The site on this GFA family protein posed a mixed chemical problem: a binder had to cover hydrophobic side chains on β-strands while accommodating exposed backbone, polar groups and charged loops nearby. A series of antibody Fv variants was ranked against it, each compared with the best design so far, the incumbent. All structures and binding effects described here were computed rather than measured.

Target sequence: MKKTYRGSCHCGAVRYEVDLDLSQGTLKCNCSICTKTRAWLTTVQEDAFRLLSGYADLTEYQFNTKTIHHLFCKHCGVRSFGWGEDSESGRFYAIHISCLDDVLLDDLINAPIGYVDGRQDNWKISPIAIQHL

Starting Fv: VH: EVQLVQSGAEVKKPGASVKVSCKASGYGFTHYVMHWVRQAPGQGLEWIGGIYAQSGKTKYRRKFQGRVTMTADTSTSTVYMELSSLRSEDTAVYYCTRGTLLFGSIGWAYWGQGTLVTVSS VL: DVQVTQSPSSLSASVGDRVTITCRSSQSVRDKYGNNKLSWYLHKPGKAPQLLIYGASKLDSGVPDRFSGSGSGTDFTLTISSLQPEDFATYYCLQDWYKPFTFGQGTKVEIK

Binder residues are marked HC (heavy chain) or LC (light chain), and unmarked residues belong to the target. Numbering runs sequentially along each chain and follows no antibody scheme.

## Round 1: HC 103

HC Phe103→Ile replaced a CDR-H3 ring that lay against Leu27, Leu41, Ile68 and Trp123. The model suggested that the edit left affinity about where it was. The isoleucine touched Phe92 instead, and hydrogen bonds elsewhere shifted from Gln24 to Thr42 and Gln45. Gains and losses may have balanced, and the starting design remained the incumbent.

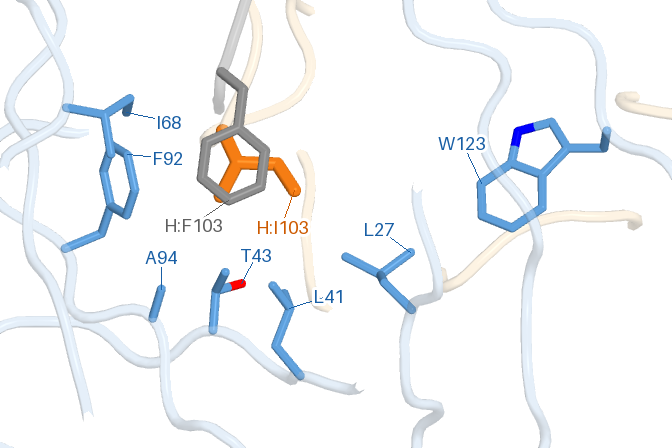
HC Phe103→Ile is shown with the old side chain gray, the new one orange and target residues, including Leu27, Leu41, Phe92 and Trp123, blue. Each close-up shows one of several predicted models, with close polar atoms joined by dashes; only those that persist from model to model count as bonds in the text.

## Round 2: HC 110 and LC 33

HC Tyr110→Leu/LC Tyr33→Pro removed two tyrosines. The first had hydrogen-bonded to the Lys124 backbone, and the second to His69 while resting on Lys66 and Thr67. The binder ended up with about the same predicted binding. The leucine made no steady contact and the proline kept only Lys66, suggesting that neither ring was essential. The pair was not kept.

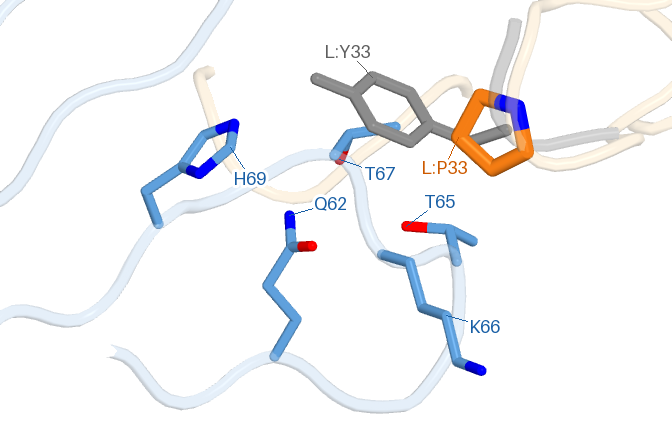
LC Tyr33→Pro is shown beside target Lys66, Thr67 and His69.

## Round 3: HC 55

HC Ser55→His enlarged a CDR-H2 residue that hydrogen-bonded to Gln45. The edit was predicted to compromise affinity and was dropped. Histidine touched Gln45 without the hydrogen bond, and HC Phe103 lost contact with Leu41. A small hydroxyl probably met the glutamine amide more easily than a bulky ring could.

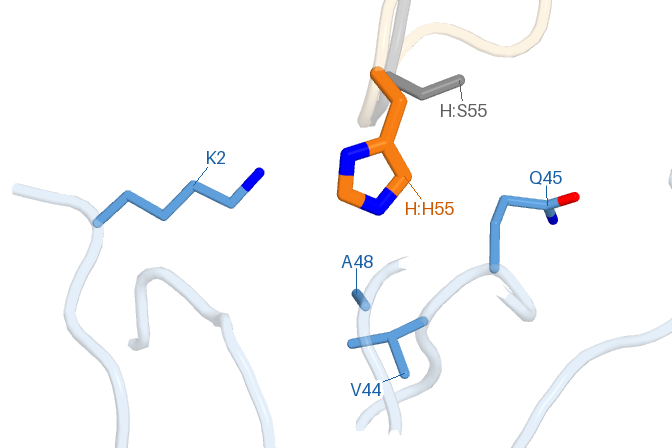
HC Ser55→His is shown with target Val44, Gln45 and Ala48.

## Round 4: LC 54

The binder was altered by LC Tyr54→Asn, at a framework position that only grazed Asp121. Its modelled grip stayed much as it was, and the incumbent stood. Asparagine found no lasting partner, consistent with a peripheral position that contributed little.

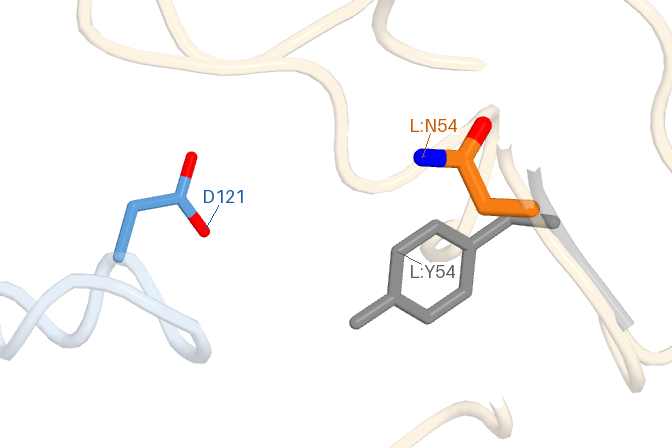
LC Tyr54→Asn is shown near target Asp121.

## Round 5: LC 96

LC Asp96→Thr changed a CDR-L3 residue whose backbone hydrogen-bonded to Ser87 and whose carboxylate lay close to Glu88. Our model estimated that the edit boosted binding, and the variant became the incumbent. Threonine preserved the backbone bond, while HC Trp108 settled against Glu88 and LC Lys37 formed a salt bridge with Asp86. Removing a negative charge beside this acidic stretch probably relieved repulsion, outweighing some packing lost elsewhere.

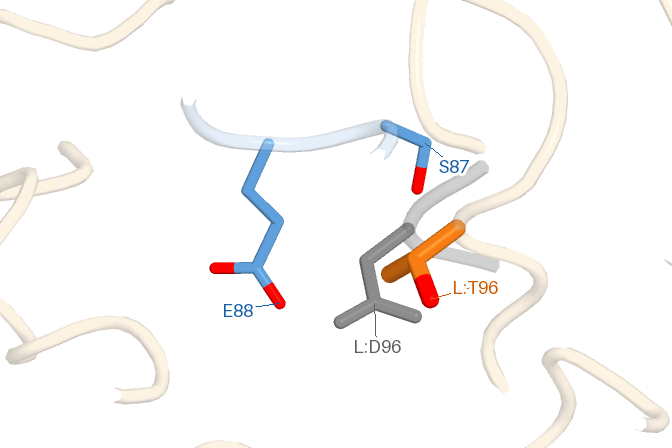
LC Asp96→Thr is shown with target Ser87 and Glu88.

## Round 6: LC 54 and LC 61

LC Tyr54→His/LC Ser61→His changed residues that, in the new incumbent, merely brushed Arg119 and Gln120, respectively. The model suggested that affinity remained about where it was, so neither edit was retained. LC His54 skimmed Asp121, and LC His61 hydrogen-bonded to Asn122 and Lys124. CDR-L1 meanwhile lost its salt bridge to Glu85 and its hydrogen bond to His69, which may have offset the additions.

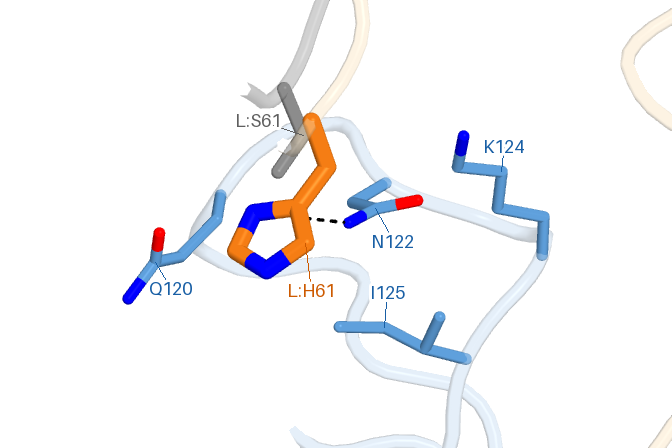
LC Ser61→His is shown with target Gln120, Asn122, Lys124 and Ile125.

## Round 7: HC 102 and HC 106

HC Leu102→Phe/HC Ile106→Ser altered CDR-H3, where the leucine touched Thr43 and Phe92 and the isoleucine touched Asp121. With this pair, the binder was predicted to bind about as well as before, and the incumbent stayed. Phenylalanine additionally reached Leu27, whereas serine had no stable contact. The changes could have cancelled or each been neutral.

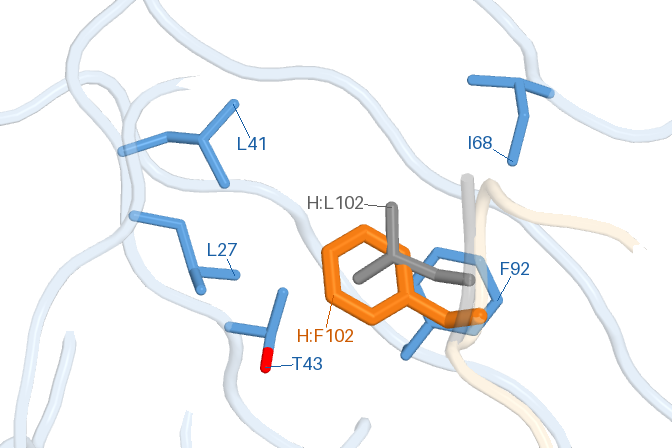
HC Leu102→Phe is shown among target Leu27, Thr43 and Phe92.

## Round 8: HC 102

HC Leu102→Phe alone replaced the leucine resting on Thr43 and Phe92. The edit spared computed affinity without raising it, and was set aside. The ring kept Thr43 and traded Phe92 for Leu27. This patch apparently accepted either hydrophobic residue, which made cancellation in round 7 less likely.

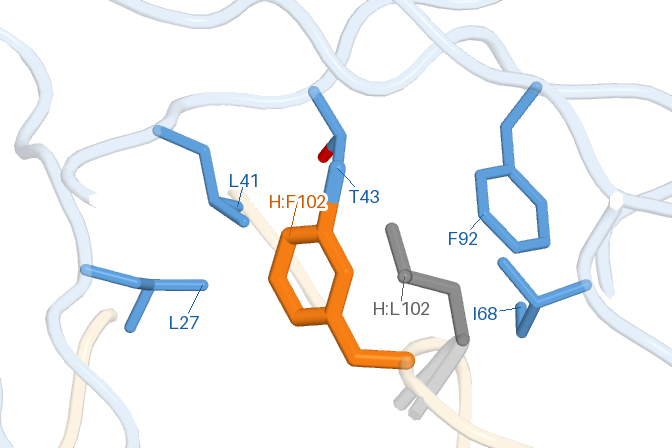
HC Leu102→Phe is shown with target Leu27, Leu41, Thr43, Ile68 and Phe92.

## Round 9: LC 35

LC Asn35→Gln lengthened a CDR-L1 side chain that touched Thr65 and hydrogen-bonded to its backbone. The predicted hold on the target was essentially unchanged, and asparagine was retained. Glutamine still touched Thr65 but lost the bond, which may have been worth little in competition with water.

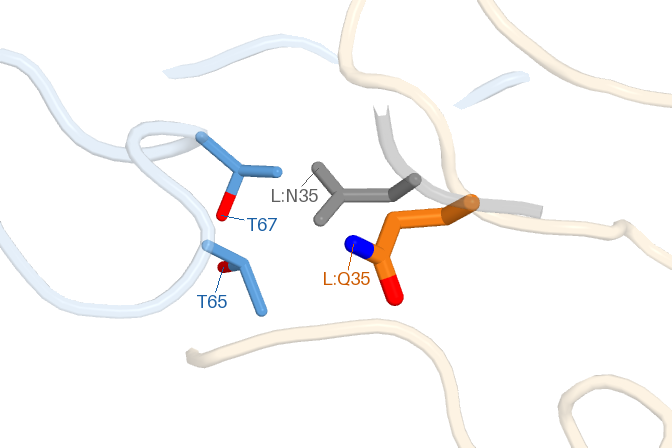
LC Asn35→Gln is shown beside target Thr65 and Thr67.

## Round 10: HC 98

HC Arg98→Ile replaced an arginine at the base of CDR-H3 that formed a salt bridge with Asp121 and hydrogen-bonded to its backbone. Our model estimated no appreciable change in binding, and the incumbent stood. Isoleucine made no persistent target contact. The ion pair may have repaid little more than the cost of desolvating its charges.

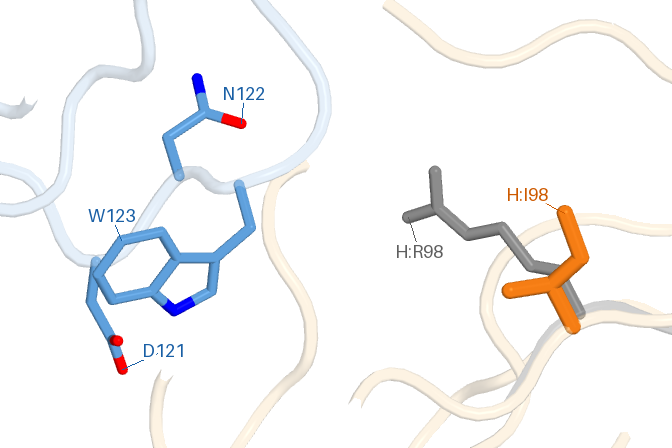
HC Arg98→Ile is shown with target Asp121, Asn122 and Trp123.

## Round 11: HC 98 and LC 32

HC Arg98→Pro/LC Lys32→Tyr replaced the salt-bridge partners of Asp121 and Glu85, respectively. The model suggested that the pair left affinity lower than before, and it was discarded. Neither new residue engaged the target steadily, and the bridge from LC Lys37 to Asp86 also disappeared. Each bridge had been lost in earlier variants without a net penalty, so their combined loss or backbone strain from proline might have been responsible. Neither edit was tested alone.

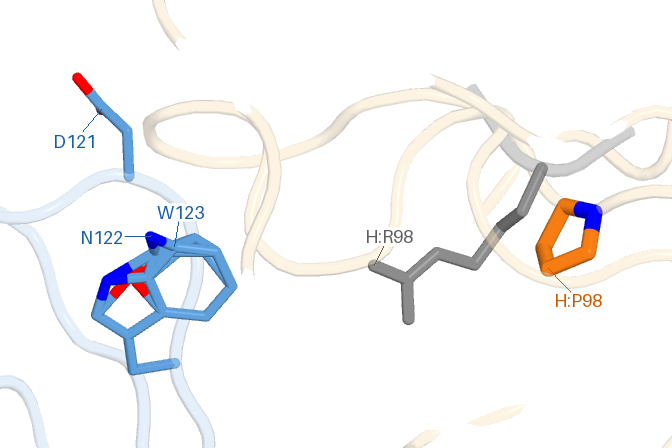
HC Arg98→Pro is shown near target Asp121, Asn122 and Trp123.

## Round 12: LC 31 and LC 35

LC Asp31→Ser/LC Asn35→Tyr changed a CDR-L1 aspartate in marginal contact with Thr67 and the asparagine bonded to the Thr65 backbone. The binder ended up with similar predicted affinity, and the pair was not carried forward. Serine had no regular partner, and tyrosine leaned on Thr67. A new salt bridge from LC Lys37 to Glu88 may have compensated for hydrogen bonds lost at Thr65 and His69.

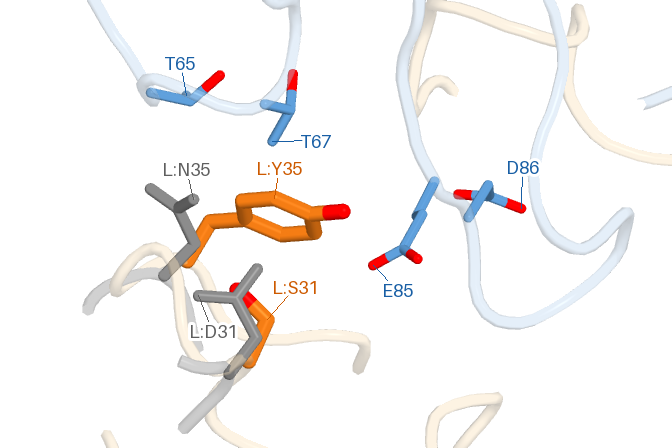
LC Asp31→Ser/LC Asn35→Tyr is shown with target Thr65, Thr67, Glu85 and Asp86.

## Round 13: HC 102 and HC 106

HC Leu102→Phe/HC Ile106→Leu again changed the leucine on Thr43 and Phe92 and the isoleucine beside Asp121. The edits preserved predicted affinity but did not displace the incumbent. The ring added Leu41, and HC Leu106 maintained contact with Asp121. As in rounds 7 and 8, extra bulk at HC 102 seemed to offer no advantage.

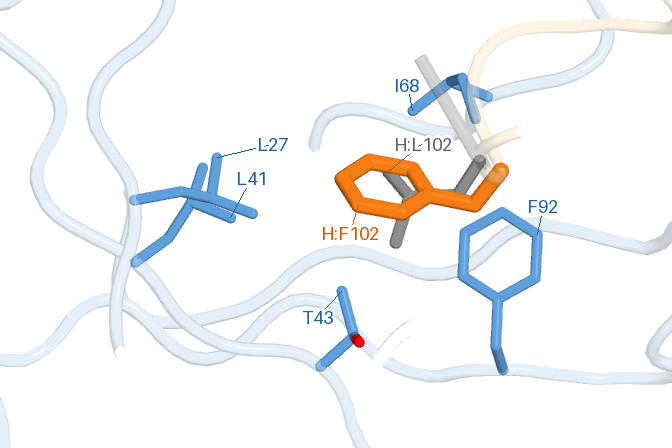
HC Leu102→Phe is shown beside target Leu41, Thr43 and Phe92.

## Round 14: HC 98

The binder was altered by HC Arg98→Val, again removing the arginine paired with Asp121. Its computed grip stayed about the same, and the edit was not adopted. Valine formed no lasting target contact, although HC Tyr27 reached Gly114 and HC Thr100 lost its backbone bond to Glu88. Together with round 10, this implied that the Asp121 bridge was dispensable on its own.

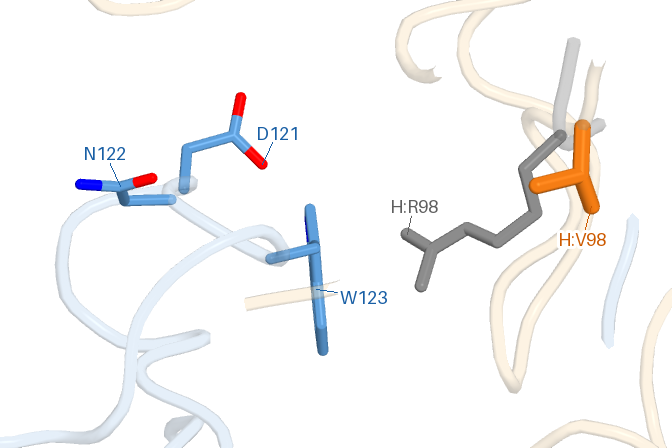
HC Arg98→Val is shown with target Asp121, Asn122 and Trp123.

## Round 15: HC 28

HC Gly28→Phe added a side chain in CDR-H1, where glycine had made only glancing contact with Trp123. Our model estimated that the edit strengthened binding, and it joined LC Thr96 in the incumbent. The ring lay across Gln24, Gly25, Pro112, Ile113 and Gly114, while nearby HC His31 gained hydrogen bonds to Thr42 and the Thr43 backbone. The target's glycines probably left a shallow surface that a flat ring could cover, and replacing the binder's glycine may also have steadied the loop.

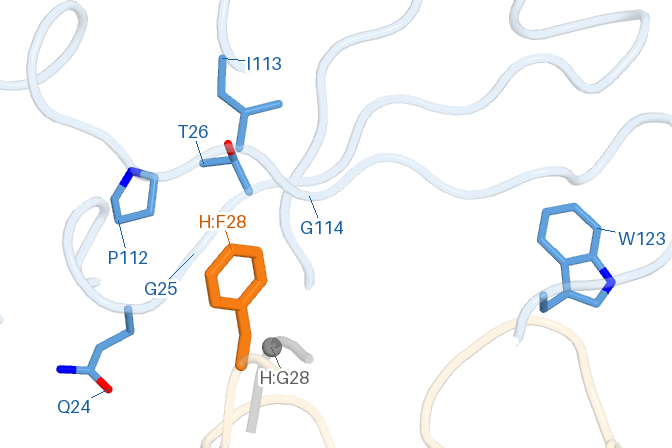
HC Gly28→Phe is shown with target Gln24, Gly25, Pro112, Ile113, Gly114 and Trp123.

## Round 16: HC 52 and LC 99

HC Tyr52→Ile/LC Lys99→Tyr changed CDR-H2 and CDR-L3 residues that both touched Glu88 and hydrogen-bonded to its backbone. HC Tyr52 also contacted Gln45 and Ser89. The model suggested that the pair left affinity higher than before, and both edits were kept. HC Ile52 retained Gln45 and Ser89, LC Tyr99 hydrogen-bonded to the backbones of Ser87 and Glu88, and HC Val33 regained contact with Glu88. The two chains may have fitted around this loop more comfortably, but neither edit could be credited separately.

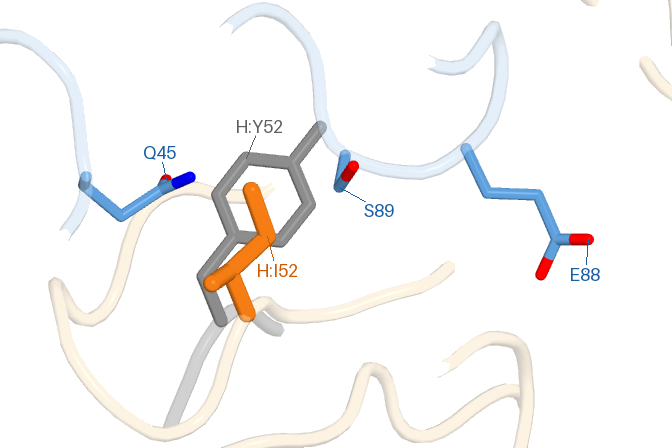
HC Tyr52→Ile is shown with target Gln45, Glu88 and Ser89.

## The resulting interface

The best design combined HC Gly28→Phe/HC Tyr52→Ile/LC Asp96→Thr/LC Lys99→Tyr. It ranked far above the start in predicted binding, and its interface was modelled with confidence.

Final Fv: VH: EVQLVQSGAEVKKPGASVKVSCKASGYFFTHYVMHWVRQAPGQGLEWIGGIIAQSGKTKYRRKFQGRVTMTADTSTSTVYMELSSLRSEDTAVYYCTRGTLLFGSIGWAYWGQGTLVTVSS VL: DVQVTQSPSSLSASVGDRVTITCRSSQSVRDKYGNNKLSWYLHKPGKAPQLLIYGASKLDSGVPDRFSGSGSGTDFTLTISSLQPEDFATYYCLQTWYYPFTFGQGTKVEIK

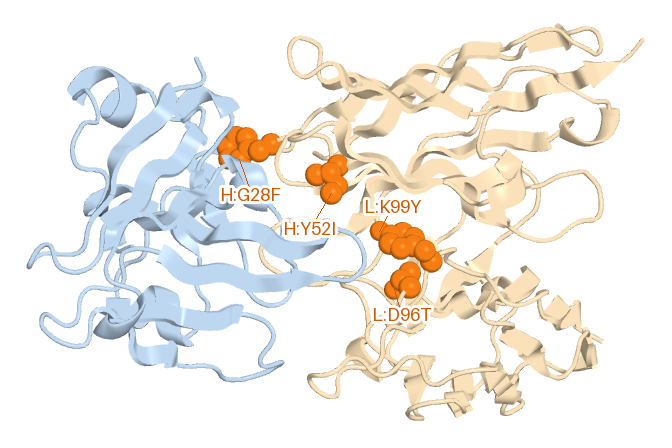
The final complex is shown with the target pale blue, the binder pale orange and side chains that differ from the start as orange spheres.

The predictions favored an aromatic ring at HC 28 over the surface around Gly25 and Pro112 to Gly114, and a neutral residue such as threonine at LC 96 beside Glu88. They also favored isoleucine at HC 52 together with tyrosine at LC 99. In the final model, the acidic stretch was met by basic groups and hydrogen-bond donors: LC Lys32 at Glu85, LC Lys37 at Asp86, and HC His35 and HC Trp108 at Glu88. HC Phe103 covered the hydrophobic patch around Leu27 and Leu41, while the small hydroxyl of HC Ser55 bonded to Gln45.

Hydrophobic exchanges at HC 102 and HC 103, branched aliphatic residues at HC 98 and added peripheral hydrogen bonds made little computed difference. The predictions disfavored a carboxylate next to Glu88, histidine in place of serine at HC 55, and proline at HC 98 combined with tyrosine at LC 32.